The difficulty of this site is that it asks for two kinds of chemistry at once. One part is a helical face where methionines sit among lysines and an aspartate. The other is a loop with aromatic side chains, a glutamate and exposed backbone. A binder has to cover the greasy patches without leaving the charges unanswered. The target is a tetratricopeptide repeat protein from Pseudoalteromonas, and the binder is an 88-residue minibinder. Every structure and every binding outcome described here is computed; none has been measured.

Target sequence: MKFSHAIINIAIFSDNISDRRFGVLKNHQNGTNRLLRFRMSIEDINKKAKSLIDETWKDNSKWHQNFDEAKSILEQVLHNHTDDELTLINYGTVLCDMGKHQEAAEYFKKAIDQGSNNKHAFYNLGVALMNCSTDENAMFYMKKAKSKQACALTWEAYFDPMGH

Starting binder sequence: MTKEQKQDRNFLLVVFKKTVKRMVKAGIITKSTKKELVKEFKKAIKGVGDLKEQIEVFREFIDELKEEVSSDFDFNFAFDWLDFMEDE

Predicted complex (target, then binder):
């Protein structure tokens, strides 16, 4: 009984992705679920999403593939960590870069309402609002962003994702 | 052009498109004139990398529009966005 409960707790404890990757659990084992438990951290997933988007600036043919992948991996994080600040911002930015401005605004607002002070939460909300709201609303958030700092894992939303 | 330079150009393009769209809505220009103005602005700002030069292209277009329309159309929102860009 206690060992069964401990095993369940270990499985629950596997969501410690906020700390480190489960890569340390690779024990060359019996081919069980251990390979499936190797997971990128939330930080690593967001880093990959940013890299996928950065590639599209260098190779325009990757737009659809890379945006779909970035959207998908960030959605998986939000499924299990609904309120993760970094992921809310970057998911909103992917949506914004895809032209889904109203939807993107909701994710930026959620991050801000939770207390985010990340520059890109405010600036990218402004970009989205330029496309789906008034200039006054957009400028309000963009001005607020001027006094804030970004982190290395967020990026500035595009005004024209296709470089028109 | 760098990513930042392209972003600055795209920002100005969005503001210019908003300006001429509002002029169409106000009955000052036609949709056909809007298409021509957007095409000419894209042409003029193509390959302009320096922010000061980009802003100068934008300002020249707005100033010409102000002279030609001879109306009380409010261009303040466009200048407010320029002030935002310059207030780094």

In the starting model, two binder helices make the contact. On helix 1, Lys3 pairs with the target's Asp54 and rests on Trp57. Gln7 hydrogen-bonds to Glu156 and to the backbone of Ala157 and Phe159. Phe11 covers Met130 and Phe159, Val14 touches Phe159, and Lys18 and Arg22 both form salt bridges with Asp135. On helix 4, Trp81 spans Met130, Asp135, Ala138, Met139 and Met142, while Phe84 lies over Met142, Lys143 and Lys146. This design is the first baseline.

The first variant combines Gln7Arg and Phe11Asn. It is predicted to bind more weakly, so the baseline stands. Gln7's hydrogen bonds to the loop disappear, and Arg7 only lies against the target's Tyr158. Asn11 keeps Phe159 and bonds to its backbone, but leaves Met130. A small polar side chain is probably a poor match for that methionine.

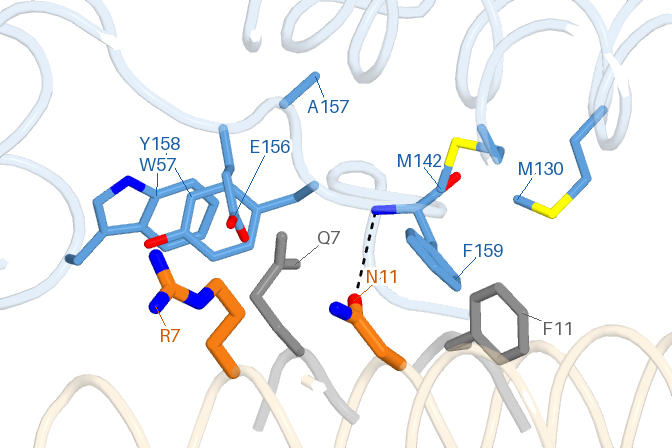
Gln7Arg and Phe11Asn near the target's Met130, Tyr158 and Phe159, with old side chains gray, new ones orange and target residues blue. In every panel, a dashed line is a polar contact in that particular model; only those that persist from model to model count as bonds in the text.

The next variant carries Lys3Ile, Gln7Leu, Val14Ser and Phe84Glu. It is strongly disfavored by the calculation, and the baseline is kept. Ile3 still covers the target's Trp57 but loses Asp54. Leu7 trades hydrogen bonds for packing on Trp57, Glu156 and Tyr158. Ser14 keeps Phe159, and Glu84 gains a salt bridge with Lys146 while giving up much of its packing. Isoleucine has no charge to offer Asp54, which may be part of the cost.

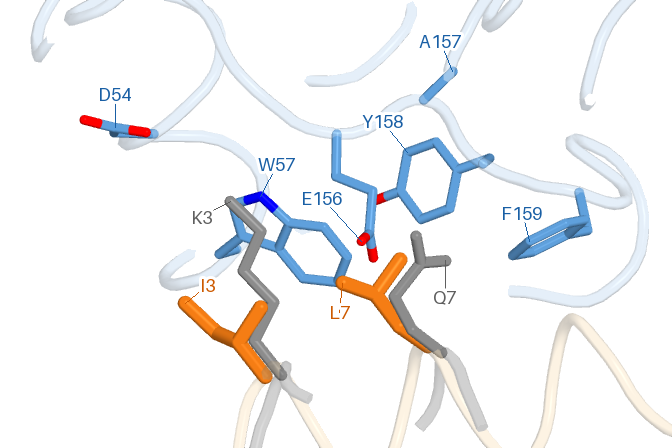
Gln7Leu and Lys3Ile near the target's Asp54, Trp57 and Glu156.

Lys6Phe, Gln7Asn, Val14Leu and Phe77Ile come together in another variant. It is predicted to bind more tightly and becomes the baseline. Lys6 only grazed the target's Trp57, whereas Phe6 packs firmly there. Leu14 reaches Met130 as well as Phe159, and Ile77 settles against Asp135. Asn7 rests on Tyr158 without the hydrogen bonds of Gln7. The added nonpolar contact plausibly outweighs that loss, though the four changes cannot be separated.

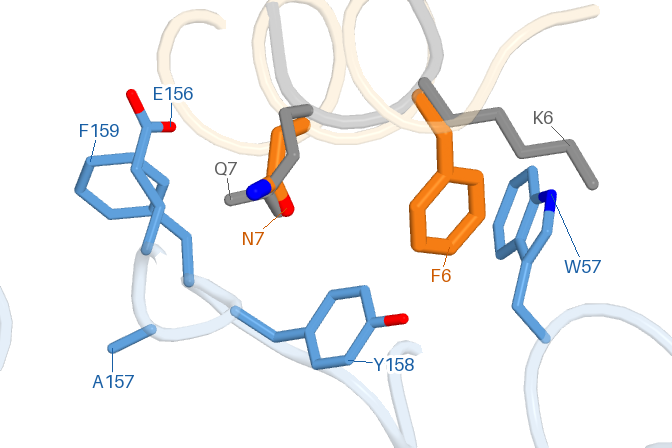
Gln7Asn and Lys6Phe near the target's Trp57, Glu156 and Tyr158.

Glu4Lys and Phe6Lys are made on this new baseline. The pair is computed to be favorable and is carried forward. This comes even though Lys6 gives up Phe6's contact with the target's Trp57. Lys4 comes only marginally close to Glu156, but Asn7 now hydrogen-bonds to Glu156 and Asn10 to Tyr158. Replacing an acid with a base near Glu156 is a likely help, because it puts opposite charges in the same neighborhood.

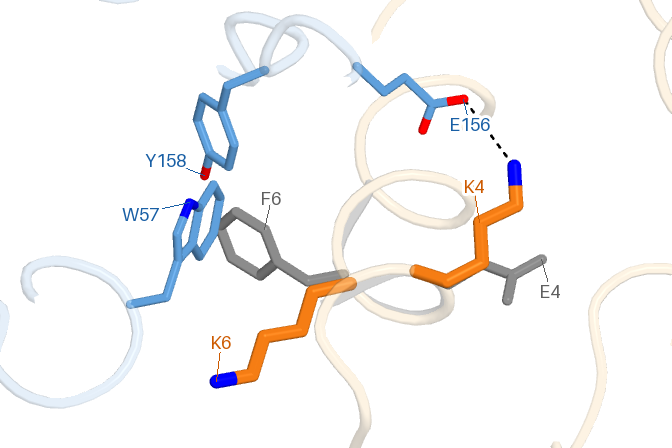
Phe6Lys and Glu4Lys near the target's Trp57, Glu156 and Tyr158.

A variant with Lys3Arg, Lys17Pro, Phe84Tyr and Glu88Asp ranks far lower, and the baseline does not move. The contacts alone do not explain this. Arg3 keeps the target's Trp57 and adds a salt bridge with Asp97, while Tyr84 holds Met142 and Lys146 and gains Tyr123 but drops Lys143. Residues 17 and 88 have no firm contact before or after. Proline fits poorly within a helix, so Lys17Pro is a reasonable suspect, though an unproven one.

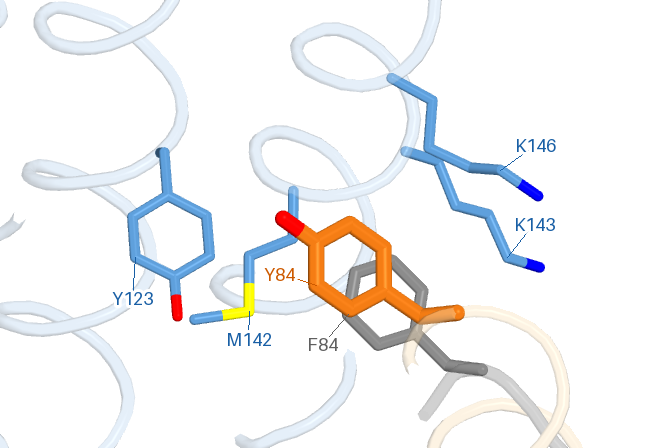
Phe84Tyr near the target's Tyr123, Met142, Lys143 and Lys146.

Asn7Met, Phe11Met, Ile77Leu and Phe84Ile are tried as a set. The calculation finds it strongly deleterious, and the baseline remains. Met11 keeps Phe11's neighbors on the target, Met130, Met142 and Phe159, and Leu77 adds Met139 to Asp135. Ile84 loses Lys146. Met7 packs on Glu156 and Tyr158 but makes none of Asn7's hydrogen bonds. Methionine's nonpolar side chain cannot replace them, a likely contributor.

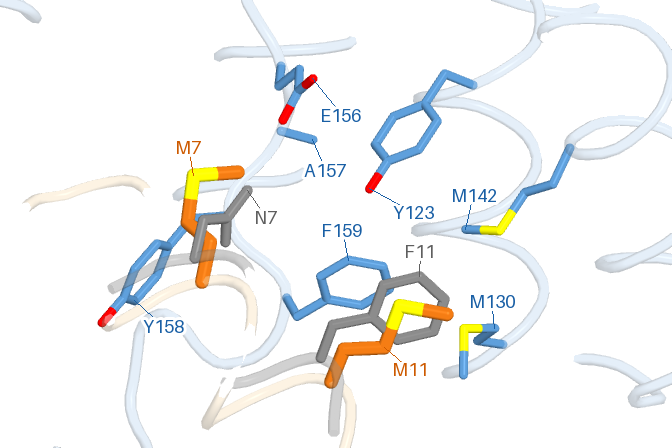
Asn7Met and Phe11Met near the target's Met130, Glu156 and Phe159.

Leu14Ser, Lys17Arg, Lys18Glu and Phe84Ala make up the following variant. It is predicted to bind far more weakly, and the baseline is unchanged. The model cannot settle on a placement, so there are no new contacts to read. At stake are Leu14's packing on the target's Met130 and Phe159, Lys18's salt bridge with Asp135, and Phe84's cover over Met142 and the lysines. Glu18 would bring negative charge toward an aspartate, a probable problem.

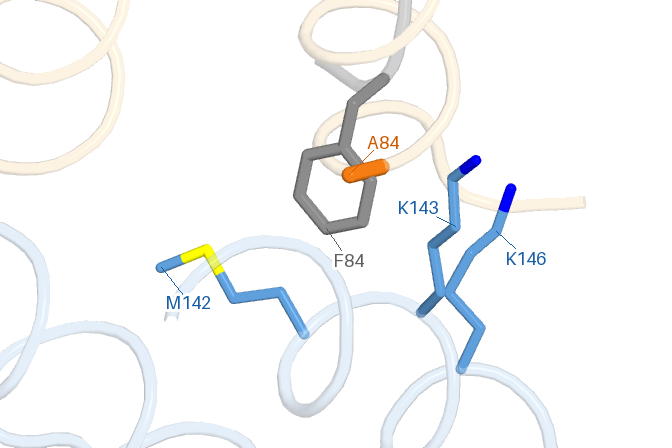
Phe84Ala near the target's Met142, Lys143 and Lys146.

Arg22Tyr is paired with Phe84Tyr. The pair is predicted to be deleterious, and the baseline holds. Tyr84 retains all of Phe84's contacts, including the bond from its own backbone to the target's Lys146. Tyr22 still hydrogen-bonds to Asp135 but has no positive charge for it. Losing that salt bridge is the more visible difference and perhaps the reason.

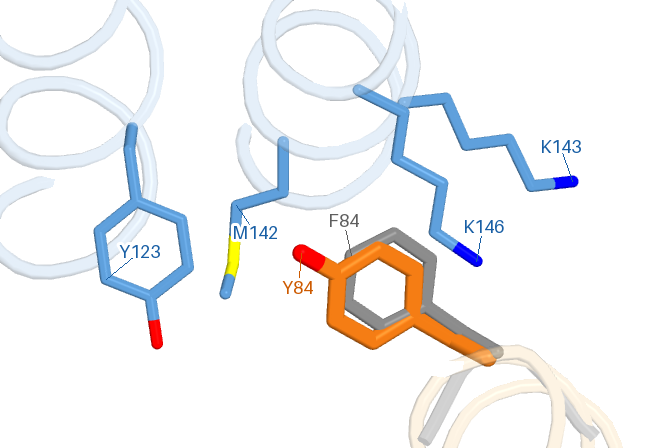
Phe84Tyr near the target's Tyr123, Met142, Lys143 and Lys146.

With Lys3Glu, Phe11Gly, Lys17Arg and Trp81Ile, the variant is computed to be highly unfavorable, leaving the baseline in place. The whole pose shifts. Ile81 touches only Asp135 and Met139 of the target, where Trp81 also covers Met130, Ala138 and Met142. Gly11 has little hold on Phe159, and Glu3 keeps Trp57 while bonding to Tyr158. Isoleucine and glycine are simply smaller, which probably leaves the methionines exposed.

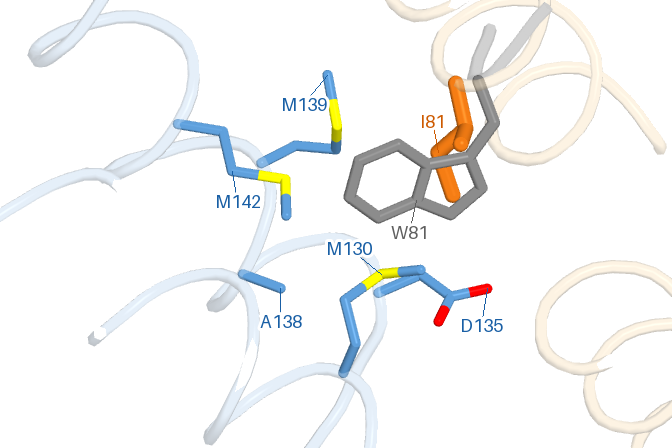
Trp81Ile near the target's Met130, Asp135, Ala138, Met139 and Met142.

Lys4Arg, Leu14Asp, Lys18Asn and Lys21Gln are combined next. The variant ranks much lower, so the baseline is retained. Asp14 has only slight contact with the target's Met130, Asn131 and Phe159. Asn18 still hydrogen-bonds to Met130's backbone and to Asp135, but without a salt bridge. Arg4 and Gln21 make no lasting contact. A charged acid is an unlikely partner for the greasy surface that Leu14 covers.

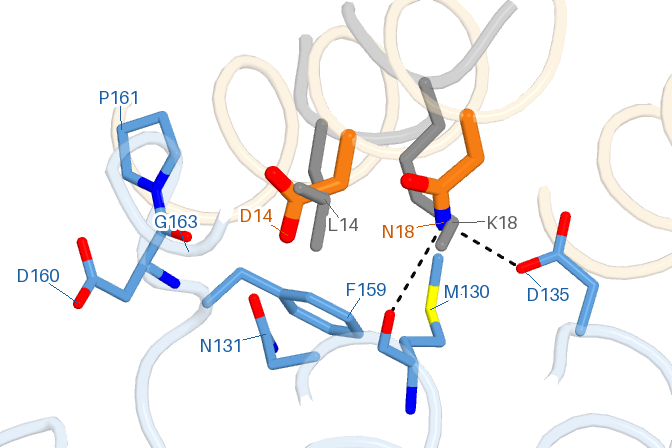
Lys18Asn and Leu14Asp near the target's Met130, Asn131, Asp135 and Phe159.

Another variant brings in Phe11Tyr, Leu13Phe, Phe84His and Glu88Gln. It is heavily disfavored by the calculation, and the baseline persists. Tyr11 keeps the target's Met130 and Met142 but leaves Phe159. His84 swaps Met142, Lys143 and Lys146 for Tyr123 alone. Arg22's salt bridge and Trp81's hydrogen bond, both to Asp135, vanish too. Histidine is smaller and more polar than phenylalanine, which may explain the lost cover at position 84.

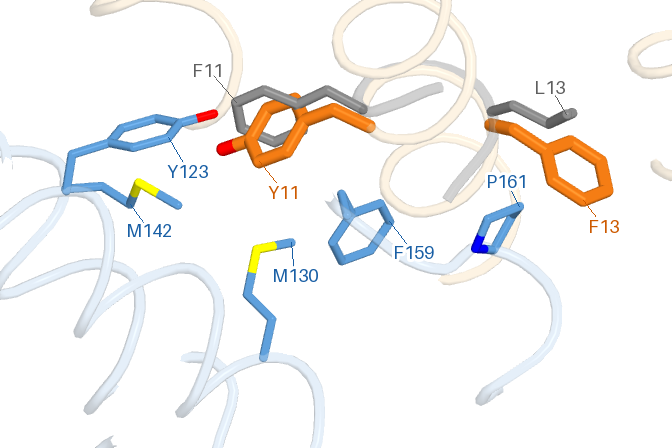
Phe11Tyr and Leu13Phe near the target's Met130, Met142 and Phe159.

Lys3Tyr, Leu14Tyr, Asp80Tyr and Phe84Asp follow. This variant is predicted to be severely deleterious, and the baseline carries on. No reliable placement emerges, so only the old contacts can be discussed: Lys3 on the target's Trp57, Leu14 on Met130 and Phe159, Asp80 on Met139, and Phe84 across Met142 and the lysines. Asp84 would put a small, charged group where a large aromatic ring was, a plausible liability.

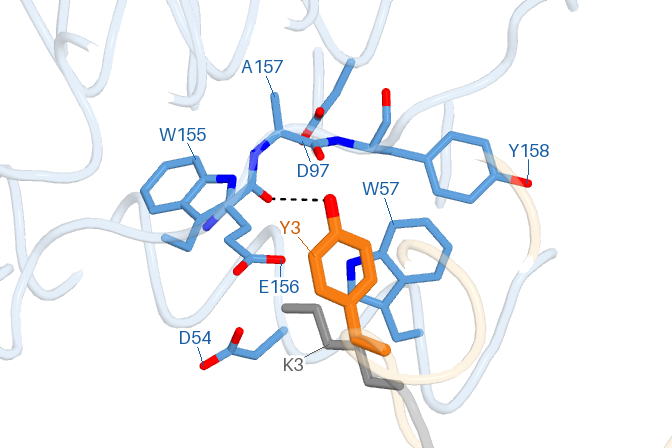
Lys3Tyr near the target's Asp54, Trp57, Glu156 and Tyr158.

Asn10Ser is made alongside Lys39Ser. The two are predicted to be neutral, and the existing baseline is kept. Asn10 hydrogen-bonds to the target's Tyr158; Ser10 rests against that residue and bonds to the backbone of Asp160 instead. Position 39 does not meet the target in either form. Both residues at position 10 are small and polar, which fits the even result.

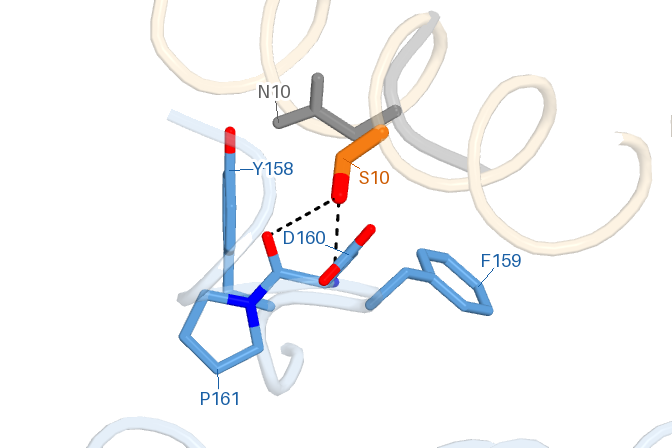
Asn10Ser near the target's Tyr158, Phe159 and Asp160.

Lys6Phe, Phe79Tyr, Phe84Tyr and Asp87Glu form a further variant. It is predicted to bind more tightly and becomes the baseline. Phe6 gains the target's Trp57, Tyr158 and Gly163, where Lys6 had no firm contact. Tyr84 keeps Phe84's contacts and adds a side-chain hydrogen bond to Met142's backbone. Glu87 packs on Lys146, while Tyr79 touches nothing. An aromatic ring suits the Trp57 and Tyr158 surface, a likely part of the gain.

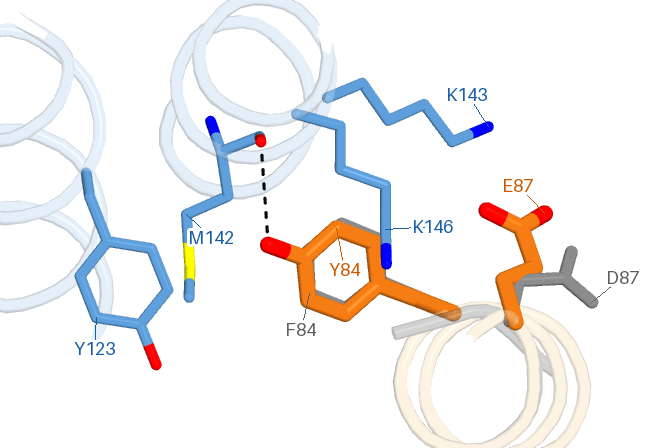
Phe84Tyr and Asp87Glu near the target's Met142, Lys143 and Lys146.

Phe11Glu, Leu14Tyr, Asp80Glu and Tyr84Gln are applied to that design. The result ranks far lower, and the baseline survives. Glu11 bonds to the target's Tyr123 and keeps Phe159 but abandons Met130 and Met142. Tyr14 holds Met130 and adds Asn131, and Glu80 gains a salt bridge with Lys143. Gln84 retains only Lys146. Polar side chains at 11 and 84 probably serve the methionines badly.

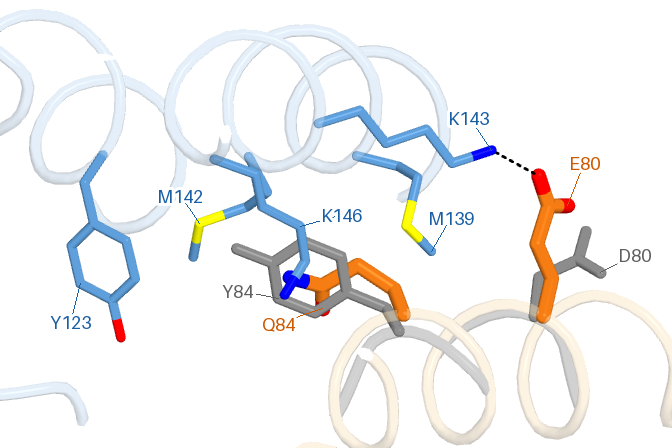
Tyr84Gln and Asp80Glu near the target's Met139, Met142, Lys143 and Lys146.

That was the last variant, so the best design is the one that introduced Phe6, Tyr79, Tyr84 and Glu87, built on the earlier gains. It is predicted to bind far more tightly than the starting design. In its model, Lys3 pairs with the target's Asp54 and Lys4 with Glu156.

Best binder sequence: MTKKQFNDRNFLLLVFKKTVKRMVKAGIITKSTKKELVKEFKKAIKGVGDLKEQIEVFREFIDELKEEVSSDFDFNIAYDWLDYMEEE

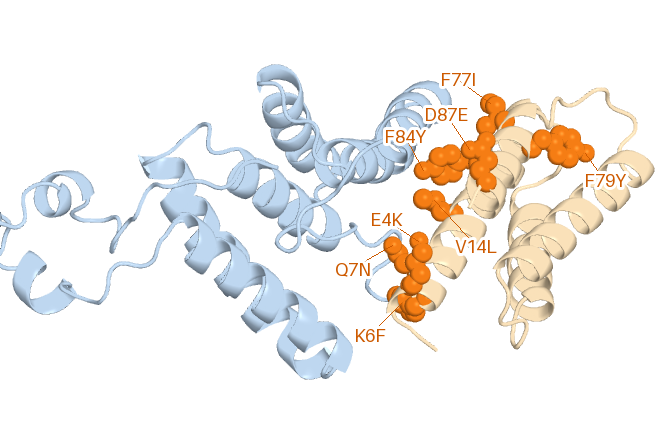
The whole complex, with the target pale blue, the binder pale orange and side chains that differ from the start shown as orange spheres.

The predictions favor a binder that matches each part of this target in kind. Against the methionines, they favor large nonpolar or aromatic side chains: Phe11, Leu14, Trp81, and Phe or Tyr at 84. Every smaller, polar or acidic replacement tried at these positions sits in a losing variant. Tyr84 itself appears in two losing sets and one winning set, so it is compatible with success but does not ensure it. Against Asp135, positive charge at Lys18 and Arg22 looks worth keeping. Near the loop, Asn7 offers hydrogen bonds, Lys4 suits Glu156, and position 10 accepts Asn or Ser. Position 6 is less settled, since both Phe and Lys appear in improved designs, though Phe makes more contact. The things to avoid are acids at 14 and 18, shrinking Trp81, and, more tentatively, proline within helix 1. Because nearly all these changes were tested in groups, each lesson is a strong hint, not an isolated effect.